# Reshaping a Minibinder for a Pentapeptide Repeat-Containing Protein

The target is a pentapeptide repeat-containing protein from a Micrarchaeota archaeon.

Target sequence: MGMIKSAKESGKAVDLRSKSLSGVDLSKLDLSEAKLSRANLKGANLSKANLERADLSDANLEGANLTDANLAFAKLDRANFKKTNLTGVDLSKVDMDNVKD

Starting binder sequence: QSISEQLQNLIINKLKAGQIKSAKKAVDLLDSYDPDHEVVKKLKKFLKKRKKLKKEIDESDDKKEMKRLQAKHKEVMKIIDKLRKELLKELQ

In silico complex, binder last:
């Protein structure tokens, strides 16, 4: 993923908003603070990825593998978790408090 | 603690703290993760009804209609509290 490498080299947060990442292997990557809102991550491999403070709002994670991923302080508003593997994830620190009507 | 149990605890704690919007986010997540959970389905339904009632109360110009809607909102909140207790019982 050239965009991930380029963003990390420049010190900027990875921007993958609205990207089609279906079935892509993103395992073990540092995606902390990544902008992933509305991304299609259906069936993607995010096992052991660092998603701390990432924005996954409106993302499609159906069938994705998030085994042992770090979701601390991530935004998950309206994300689709149907058939998602969340084994080993700690959801107690997920960001639930930024809700506006 | 399983994923379902973690999300159930989030729902219970947010509802007990009166953080209804945050509770709805947690309910929507658990409904997405485990769509066949009966209590969570009911919570989703009544949280949606509560939101509609609150909008109607905020838009009301008629004091009698506003009081009627507020009574309905109170009834819906009692049902939500009962469902929170049912969810807590499942964890124990």
């Amino acid at each position: 993923m050239g965009m991930i490498k380029s963003a990390k080299e420049s010190g900027k947060a990875v921007d993958l908003r609205s990207k089609s990442l279906s079935g892509v292997d993103l395992s073990k990557l540092d995606l902390s603070e990544a902008k992933l809102s509305r991304a299609n991550l259906k069936g993607a491999n995010l096992s052991k990825a660092n998603l701390e403070r990432a924005d996954l709002s409106d993302a499609n994670l159906e069938g994705a593998n998030l085994t042992d991923a770090n979701l601390a302080f991530a935004k998950l508003d309206r994300a689709n978790f149907k058939k998602t593997n969340l084994t080993g994830v700690d959801l107690s620190k997920v960001d639930m408090d930024n809700v506006k009507d | 603690q399983s994923i379902s149990e973690q999300l159930q605890n989030l729902i219970i704690n947010k509802l007990k703290a009166g953080q209804i919007k945050s509770a709805k986010k947690a309910v929507d997540l658990l409904d997405s993760y485990d769509p066949d959970h009966e209590v969570v389905k009911k919570l989703k339904k009544f949280l949606k009804k509560r939101k509609k009632l609150k909008k109607e109360i905020d838009e009301s110009d008629d004091k009698k209609e506003m009081k009627r809607l507020q009574a309905k909102h109170k009834e819906v909140m009692k049902i939500i509290d009962k469902l929170r207790k049912e969810l807590l019982k499942e964890l124990q």

Every structure and binding outcome here is computed, not measured in a laboratory.

## 1. Lys14Met and Leu29Glu

The starting design is the first parent sequence. Its Lys14, on helix 1, forms a salt bridge with target Asp97. Leu29, on helix 2, lies against target Leu76, Phe81 and Met96. This variant changes both.

With Lys14Met and Leu29Glu in place, the target is predicted to be engaged far worse than by the parent sequence, which stays. The model settles on no reliable pose, so there are no new contacts to read. One change removes a charge facing an aspartate and the other puts a charge among greasy residues; either could be responsible.

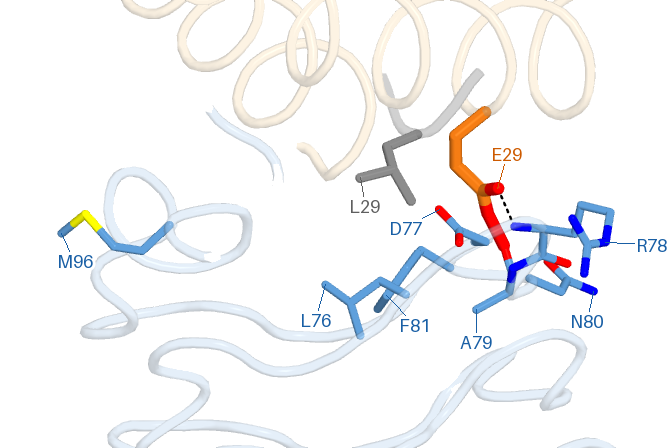
Leu29Glu, with the old side chain gray, the new one orange and target residues including Leu76, Phe81 and Met96 blue. Dashes in these pictures mark polar contacts in a single prediction; the description keeps to bonds found in a majority of the models.

## 2. Lys14His and Ser32Asp

Lys14 changes again, this time to histidine. The second change is on helix 2, where Ser32 hydrogen-bonds to target Asn80 and, through its side chain, to the backbone of Phe81.

In our computational screen, Lys14His plus Ser32Asp is predicted to weaken binding, and the parent sequence is kept. The binding pose is again uncertain. Histidine is usually less charged than lysine, which may weaken the pairing with Asp97, but the effect of Ser32Asp can't be separated from it.

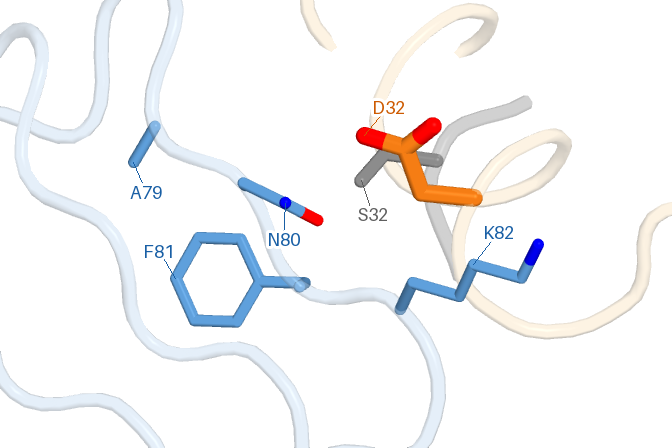
Ser32Asp beside target residues Ala79, Asn80, Phe81 and Lys82.

## 3. Ile3Pro and Ala26Thr

Ile3, near the start of helix 1, rests on target Leu86 and Leu91. Ala26, on helix 2, only grazes Met96.

Ile3Pro and Ala26Thr together likely make a tighter binder than the parent sequence, so both are carried forward. Pro3 keeps Leu86 but loses Leu91, while Thr26 makes only slight contact with Asp95. Elsewhere, the backbone of binder Gly18 now hydrogen-bonds with the backbone of Asp101, and Gln19 reaches the backbone of Asn98. The Lys14 salt bridge disappears. The direct contacts at positions 3 and 26 don't explain the gain.

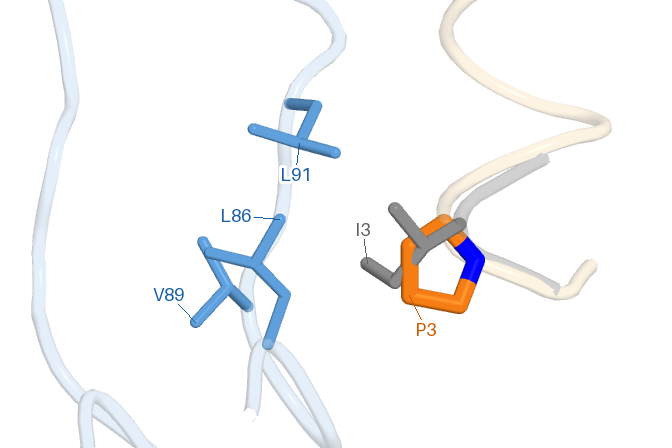
Ile3Pro near target residues Leu86, Val89 and Leu91.

## 4. Leu7Lys and Arg50Ile

Leu7, on helix 1, sits against target Leu91. Arg50, on helix 3, uses its side chain to hydrogen-bond to the backbone of Asp101.

Assessed by the model, the variant with Leu7Lys and Arg50Ile falls far short of the parent sequence, which is retained. No dependable pose emerges. A charged lysine is a poor match for a leucine, and isoleucine can't replace arginine's hydrogen bond, so either change may contribute.

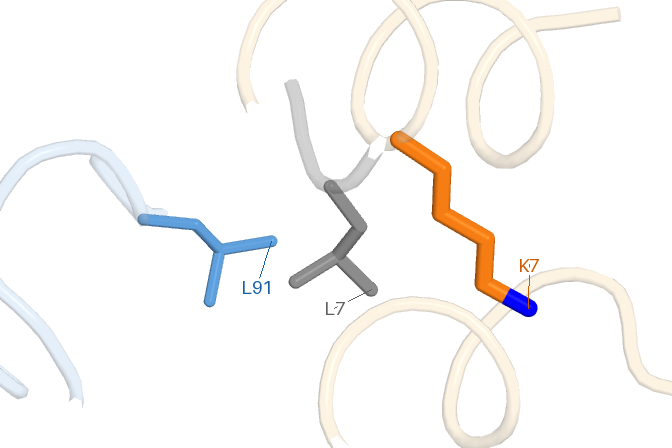
Leu7Lys, laid onto the parent's pose, beside target Leu91.

## 5. Leu7Gly and Lys25His

Leu7 now becomes glycine. On helix 2, Lys25 lies along target Asp77 and forms a salt bridge with it; here it becomes histidine.

With Leu7Gly and Lys25His in place, the target is predicted to be engaged much less well than by the parent sequence, which remains unchanged. The modelled complex is too uncertain to give contacts. Glycine has no side chain to cover Leu91, and histidine is a weaker partner for an aspartate. The two losses can't be weighed separately.

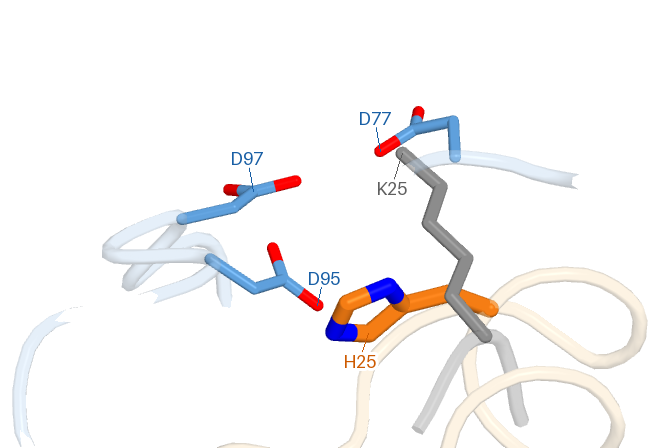
Lys25His, laid onto the parent's pose, near target Asp77, Asp95 and Asp97.

## 6. Leu10Lys and Asp31Leu

Leu10, on helix 1, touches target Ser92. Asp31, on helix 2, has no steady contact with the target.

In our computational screen, Leu10Lys with Asp31Leu is predicted to leave binding about unchanged, and neither is carried forward. Lys10 lies against Ser92 and Val94 and hydrogen-bonds to their backbones, while Leu31 still finds no steady partner. Ser32 loses its hydrogen bond to the backbone of Lys82, which may offset what Lys10 gains.

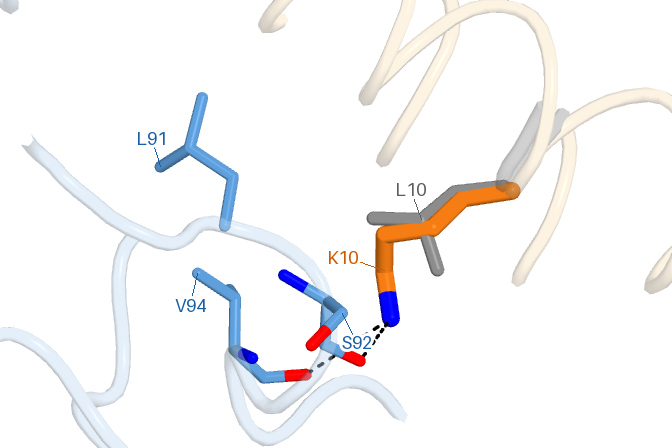
Leu10Lys near target residues Leu91, Ser92 and Val94.

## 7. Pro3Glu and Leu10Val

Pro3 rests on target Leu86, and Leu10 on Ser92. This variant makes the first acidic and the second smaller.

Pro3Glu and Leu10Val likely make the binder far looser than the parent sequence, which stays in place. Glu3 actually gains neighbors, touching Leu86, Thr87 and Leu91 and hydrogen-bonding to the backbone of Gly88. Val10 makes only faint contact, and Gly18 loses its backbone link to Asp101. One possible reason is that a charged side chain is a poor companion for the two leucines.

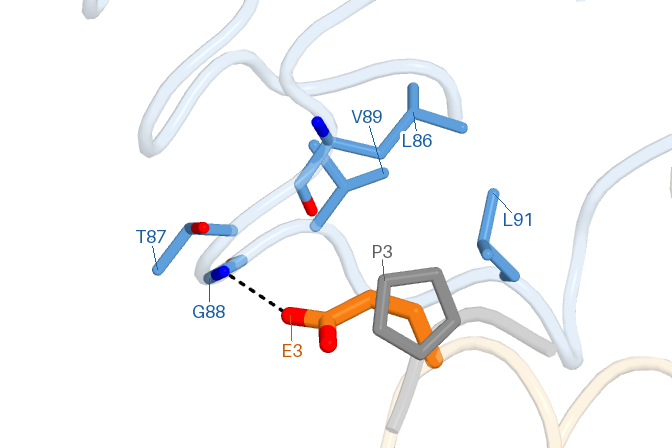
Pro3Glu among target residues Leu86, Thr87, Gly88, Val89 and Leu91.

## 8. Gly18Met and Tyr33Phe

Gly18 lies in the loop between helices 1 and 2, where its backbone hydrogen-bonds with that of target Asp101. Tyr33, on helix 2, covers Leu86.

Assessed computationally, Gly18Met plus Tyr33Phe does far worse than the parent sequence, which is kept. The pose is unreliable. Phenylalanine differs from tyrosine only by lacking the hydroxyl, whereas methionine adds a whole side chain to a glycine. The bulk at position 18 may therefore matter more, though this variant can't prove it.

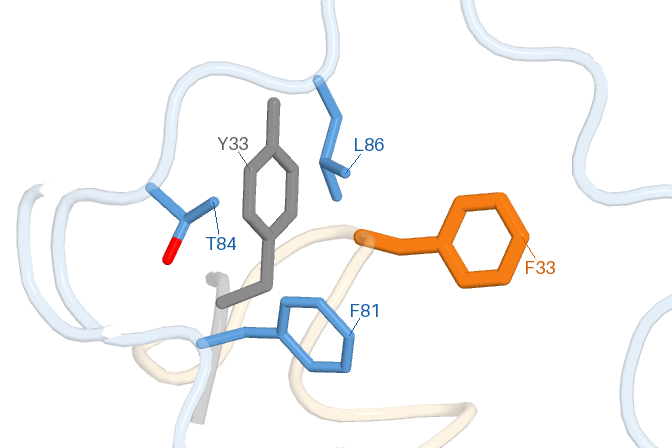
Tyr33Phe, laid onto the parent's pose, near target Phe81, Thr84 and Leu86.

## 9. Leu29Ile and Ser32Lys

Leu29 now lies against target Leu76 and Phe81. Ser32 hydrogen-bonds to Asn80 and to the backbones of Phe81 and Lys82.

With Leu29Ile and Ser32Lys in place, the target is predicted to be engaged worse than by the parent sequence, so neither change is kept. Ile29 holds both old contacts and adds Met96. Lys32 merely rests on Asn80, without the serine's hydrogen bonds. That loss is the likelier cause.

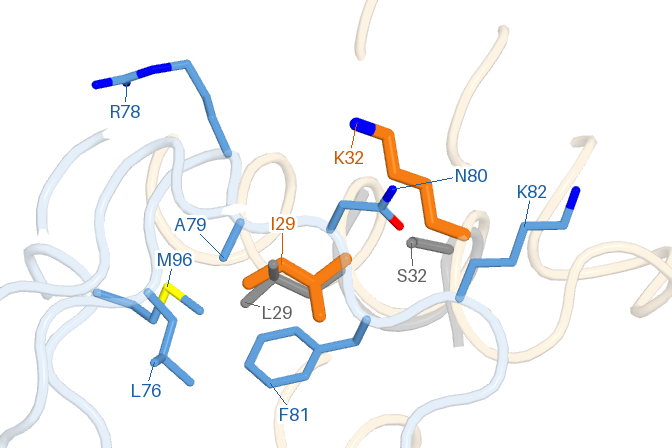
Leu29Ile and Ser32Lys near target residues including Leu76, Asn80, Phe81 and Lys82.

## 10. Pro3Gln and Leu7Ile

Both changes are on helix 1: Pro3 touches target Leu86, and Leu7 touches Leu91.

In our computational screen, Pro3Gln with Leu7Ile is predicted to weaken binding severely, and the parent sequence stands. Gln3 still touches Leu86 and adds hydrogen bonds to its backbone and to Thr87. Ile7 keeps Leu91. However, binder Gln6 loses its contacts with Val89 and Leu91, perhaps part of the cost of disturbing its neighbors.

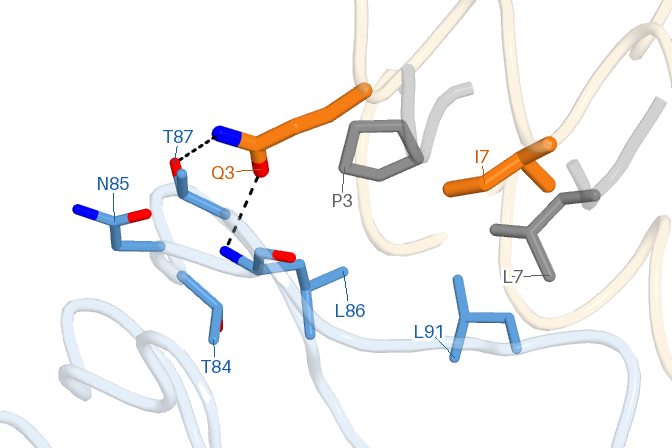
Pro3Gln and Leu7Ile near target residues Leu86, Thr87 and Leu91.

## 11. Lys21Arg and Leu29Ile

Lys21, at the start of helix 2, touches target Asp101 and hydrogen-bonds to it through its backbone. Leu29 lies against Leu76 and Phe81.

Lys21Arg and Leu29Ile likely make a tighter binder than the parent sequence, and both are carried forward. Arg21 forms a salt bridge with Asp97, and Arg50 forms one with Asp101. Ile29 keeps its two contacts. The extra charge pairing is a plausible source of the gain, though the changes aren't tested apart.

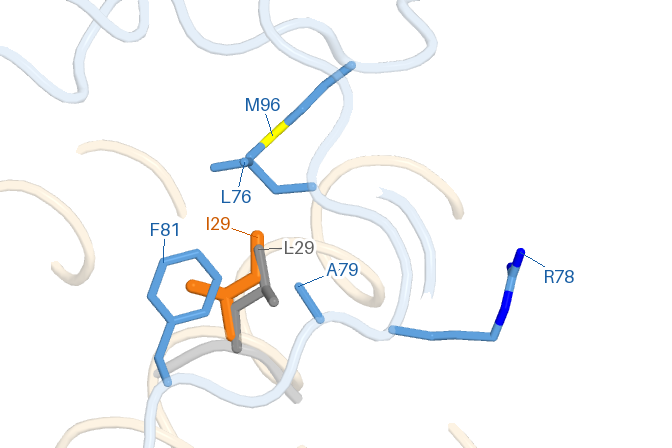
Leu29Ile near target residues Leu76, Phe81 and Met96.

## 12. Gln6Glu and Tyr33Glu

Gln6, on helix 1, touches target Leu91, and its side chain hydrogen-bonds to the backbones of Val89 and Leu91. Tyr33 covers Leu86.

Assessed by the model, Gln6Glu plus Tyr33Glu performs far below the parent sequence, which is retained. No trustworthy pose results. At position 33, a charge replaces an aromatic ring against a leucine, a probable mismatch; the share due to Gln6Glu is unknown.

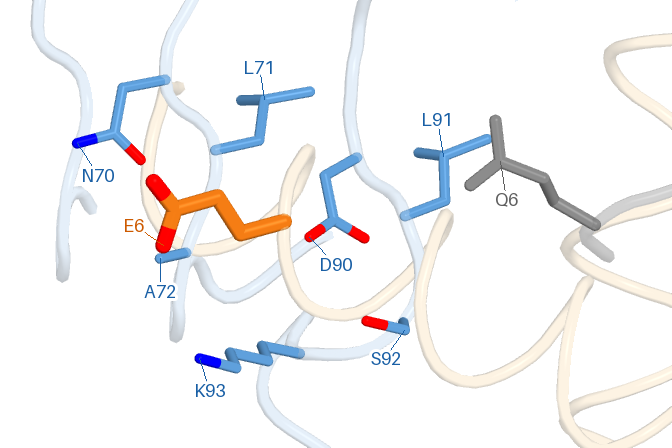
Gln6Glu, laid onto the parent's pose, near target residues including Asp90, Leu91 and Ser92.

## 13. Pro3Asp and Leu10Phe

Pro3 still rests on target Leu86. Leu10 makes only light contact with Leu91, Ser92 and Val94.

With Pro3Asp and Leu10Phe in place, the target is predicted to be engaged far less well than by the parent sequence, which doesn't change. The model offers no firm pose. An acidic group beside Leu86 is a likely problem, although the larger ring at position 10 could also contribute.

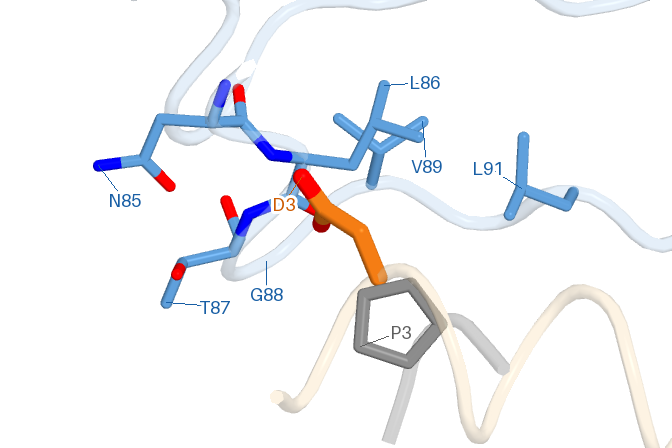
Pro3Asp, laid onto the parent's pose, near target Leu86, Thr87, Val89 and Leu91.

## 14. Pro3Ile and Thr26Ala

This variant restores the starting residues at two positions. Pro3 touches target Leu86, and Thr26 has no steady contact.

In our computational screen, Pro3Ile with Thr26Ala is predicted to weaken binding, so proline and threonine stay. Yet Ile3 regains Leu91, Ala26 grazes Met96, and Lys14 hydrogen-bonds to Asn98. Only Ser22's contact with the Asp97 side chain is lost. The contacts don't explain this result.

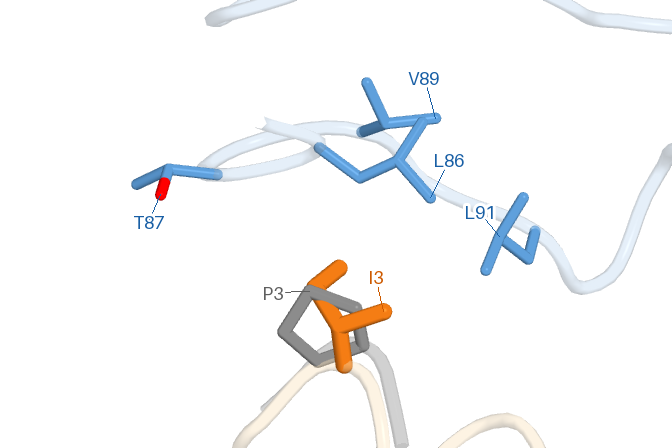
Pro3Ile near target residues Leu86, Thr87, Val89 and Leu91.

## 15. Gln6Glu and Tyr33Trp

Gln6Glu returns, again at the hydrogen bonds to the backbones of target Val89 and Leu91. Its partner now swaps Tyr33, which covers Leu86, for a larger aromatic residue.

Gln6Glu and Tyr33Trp likely make the binder much looser than the parent sequence, which is kept. The pose can't be trusted. Keeping an aromatic ring at position 33 doesn't rescue the pair, so the added charge at position 6 may be harmful, but tryptophan's size is another candidate.

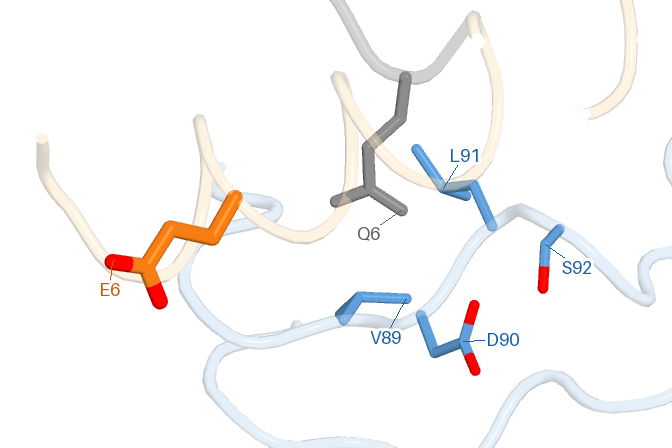
Gln6Glu, laid onto the parent's pose, near target Val89, Asp90, Leu91 and Ser92.

## 16. Ser22Asp and Ile29Met

Ser22, on helix 2, touches target Asp97 and hydrogen-bonds to its backbone. Ile29 lies against Leu76 and Phe81.

Assessed computationally, Ser22Asp plus Ile29Met outperforms the parent sequence, and both are carried forward. Asp22 touches Met96 and Asp97 and hydrogen-bonds to the backbones of Asp97 and Asn98. Met29 keeps its contacts, Lys14 gains a hydrogen bond to Asn98, and Arg50 loses its salt bridge. Asp22 sits close to the like charge of Asp97, a cost its added backbone hydrogen bond may outweigh.

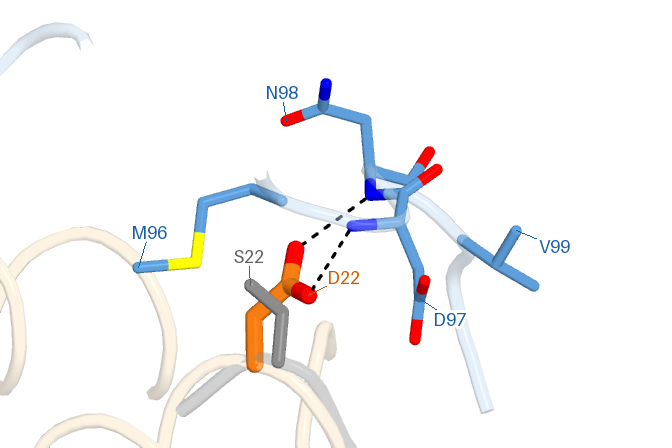
Ser22Asp near target residues Met96, Asp97, Asn98 and Val99.

## 17. Leu7Val and Met29Tyr

Leu7 sits on target Leu91, while Met29 lies against Leu76 and Phe81.

With Leu7Val and Met29Tyr in place, the target is predicted to be engaged far worse than by the parent sequence, which stays. No reliable pose appears. Valine is smaller than leucine and may cover Leu91 less fully; tyrosine brings a bulky ring and a polar group to a site that holds flexible methionine.

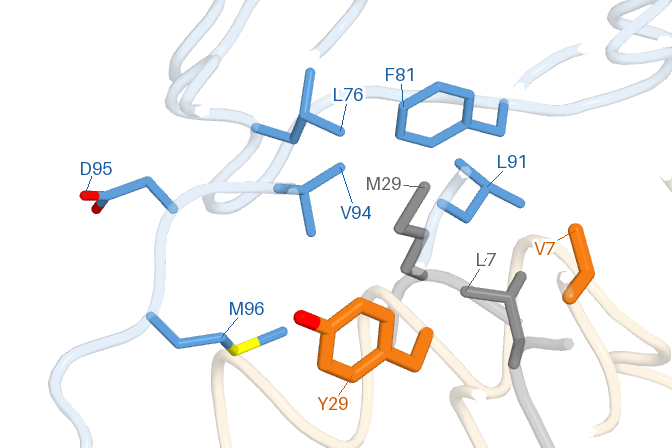
Leu7Val and Met29Tyr, laid onto the parent's pose, near target residues including Leu76, Phe81 and Leu91.

## 18. Gln19Met and Asp22Ser

Gln19, in the loop, touches target Asn98 and Val99. Asp22 touches Met96 and Asp97 and hydrogen-bonds to the backbones of Asp97 and Asn98; here it returns to serine.

In our computational screen, Gln19Met with Asp22Ser is predicted to weaken binding greatly, and the parent sequence remains. The pose is unresolved. Serine is shorter and may not make both backbone hydrogen bonds, but the effect of Gln19Met is mixed in.

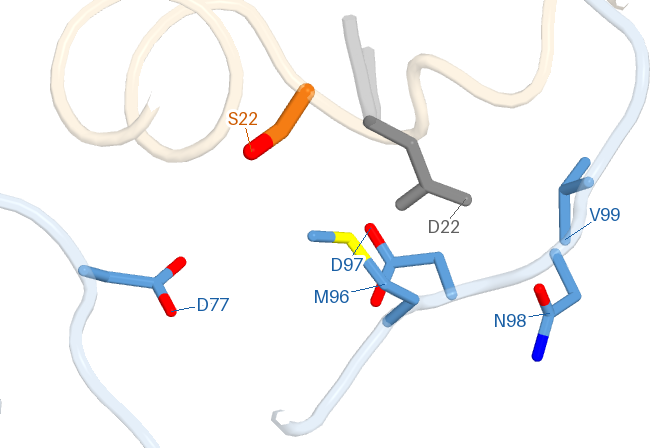
Asp22Ser, laid onto the parent's pose, near target Met96, Asp97 and Asn98.

## 19. Leu7Ile and Ile20Leu

Leu7 rests on target Leu91. Ile20, where helix 2 begins, touches Asp101 and hydrogen-bonds to it through its backbone.

Leu7Ile and Ile20Leu likely make the binder far looser than the parent sequence, which is again retained. The model reaches no settled pose. Both swaps preserve size and greasiness, so the difference may lie in side-chain shape, though that is only a guess.

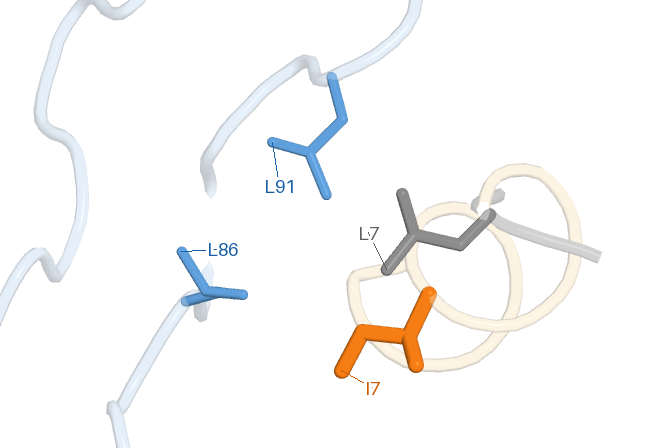
Leu7Ile near target residues Leu86 and Leu91.

## What this target wants from a binder

The best design overall is the one from the sixteenth variant, predicted to bind far better than the start. It carries Ile3Pro, Lys21Arg, Ser22Asp, Ala26Thr and Leu29Met.

Final binder sequence: QSPSEQLQNLIINKLKAGQIRDAKKTVDMLDSYDPDHEVVKKLKKFLKKRKKLKKEIDESDDKKEMKRLQAKHKEVMKIIDKLRKELLKELQ

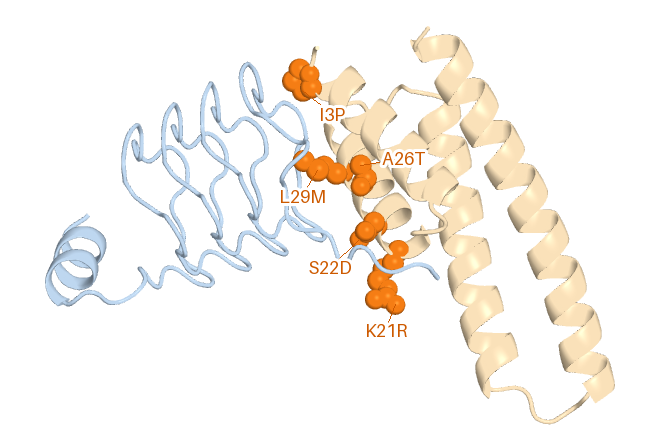
The whole final complex, with the target pale blue, the binder pale orange and the changed side chains as orange spheres.

On helix 1, the predictions favor leucine at position 7, against target Leu91. Lysine, glycine, isoleucine and valine there all come with large predicted losses, though always alongside another change. Gln6 is best left neutral, since both variants with glutamate fail. Position 3 favors proline, paired with Thr26, over the original isoleucine and alanine; variants with glutamate, aspartate or glutamine there fare far worse. Position 10 seems more forgiving, as lysine is tolerated alongside Asp31Leu.

On helix 2, position 29 needs a greasy, non-aromatic side chain for Leu76 and Phe81: leucine, isoleucine and methionine all serve, while the variants with glutamate and tyrosine do badly. Position 32 suits a small, neutral, hydrogen-bonding serine, and Tyr33 is best kept over Leu86.

The target's aspartates reward positive charge: Lys25 by Asp77, and Arg21 by Asp97 and Asp101. Lys14 also looks worth keeping. Asp22 is the exception, an acid that appears to earn its place through backbone hydrogen bonds.

Avoid charges against the target's leucines, and be wary of changing Gly18, Gln19, Ile20 or Arg50, each of which was tried only once and in a losing pair. Because every variant combines two changes, these are leanings of the model, not isolated effects.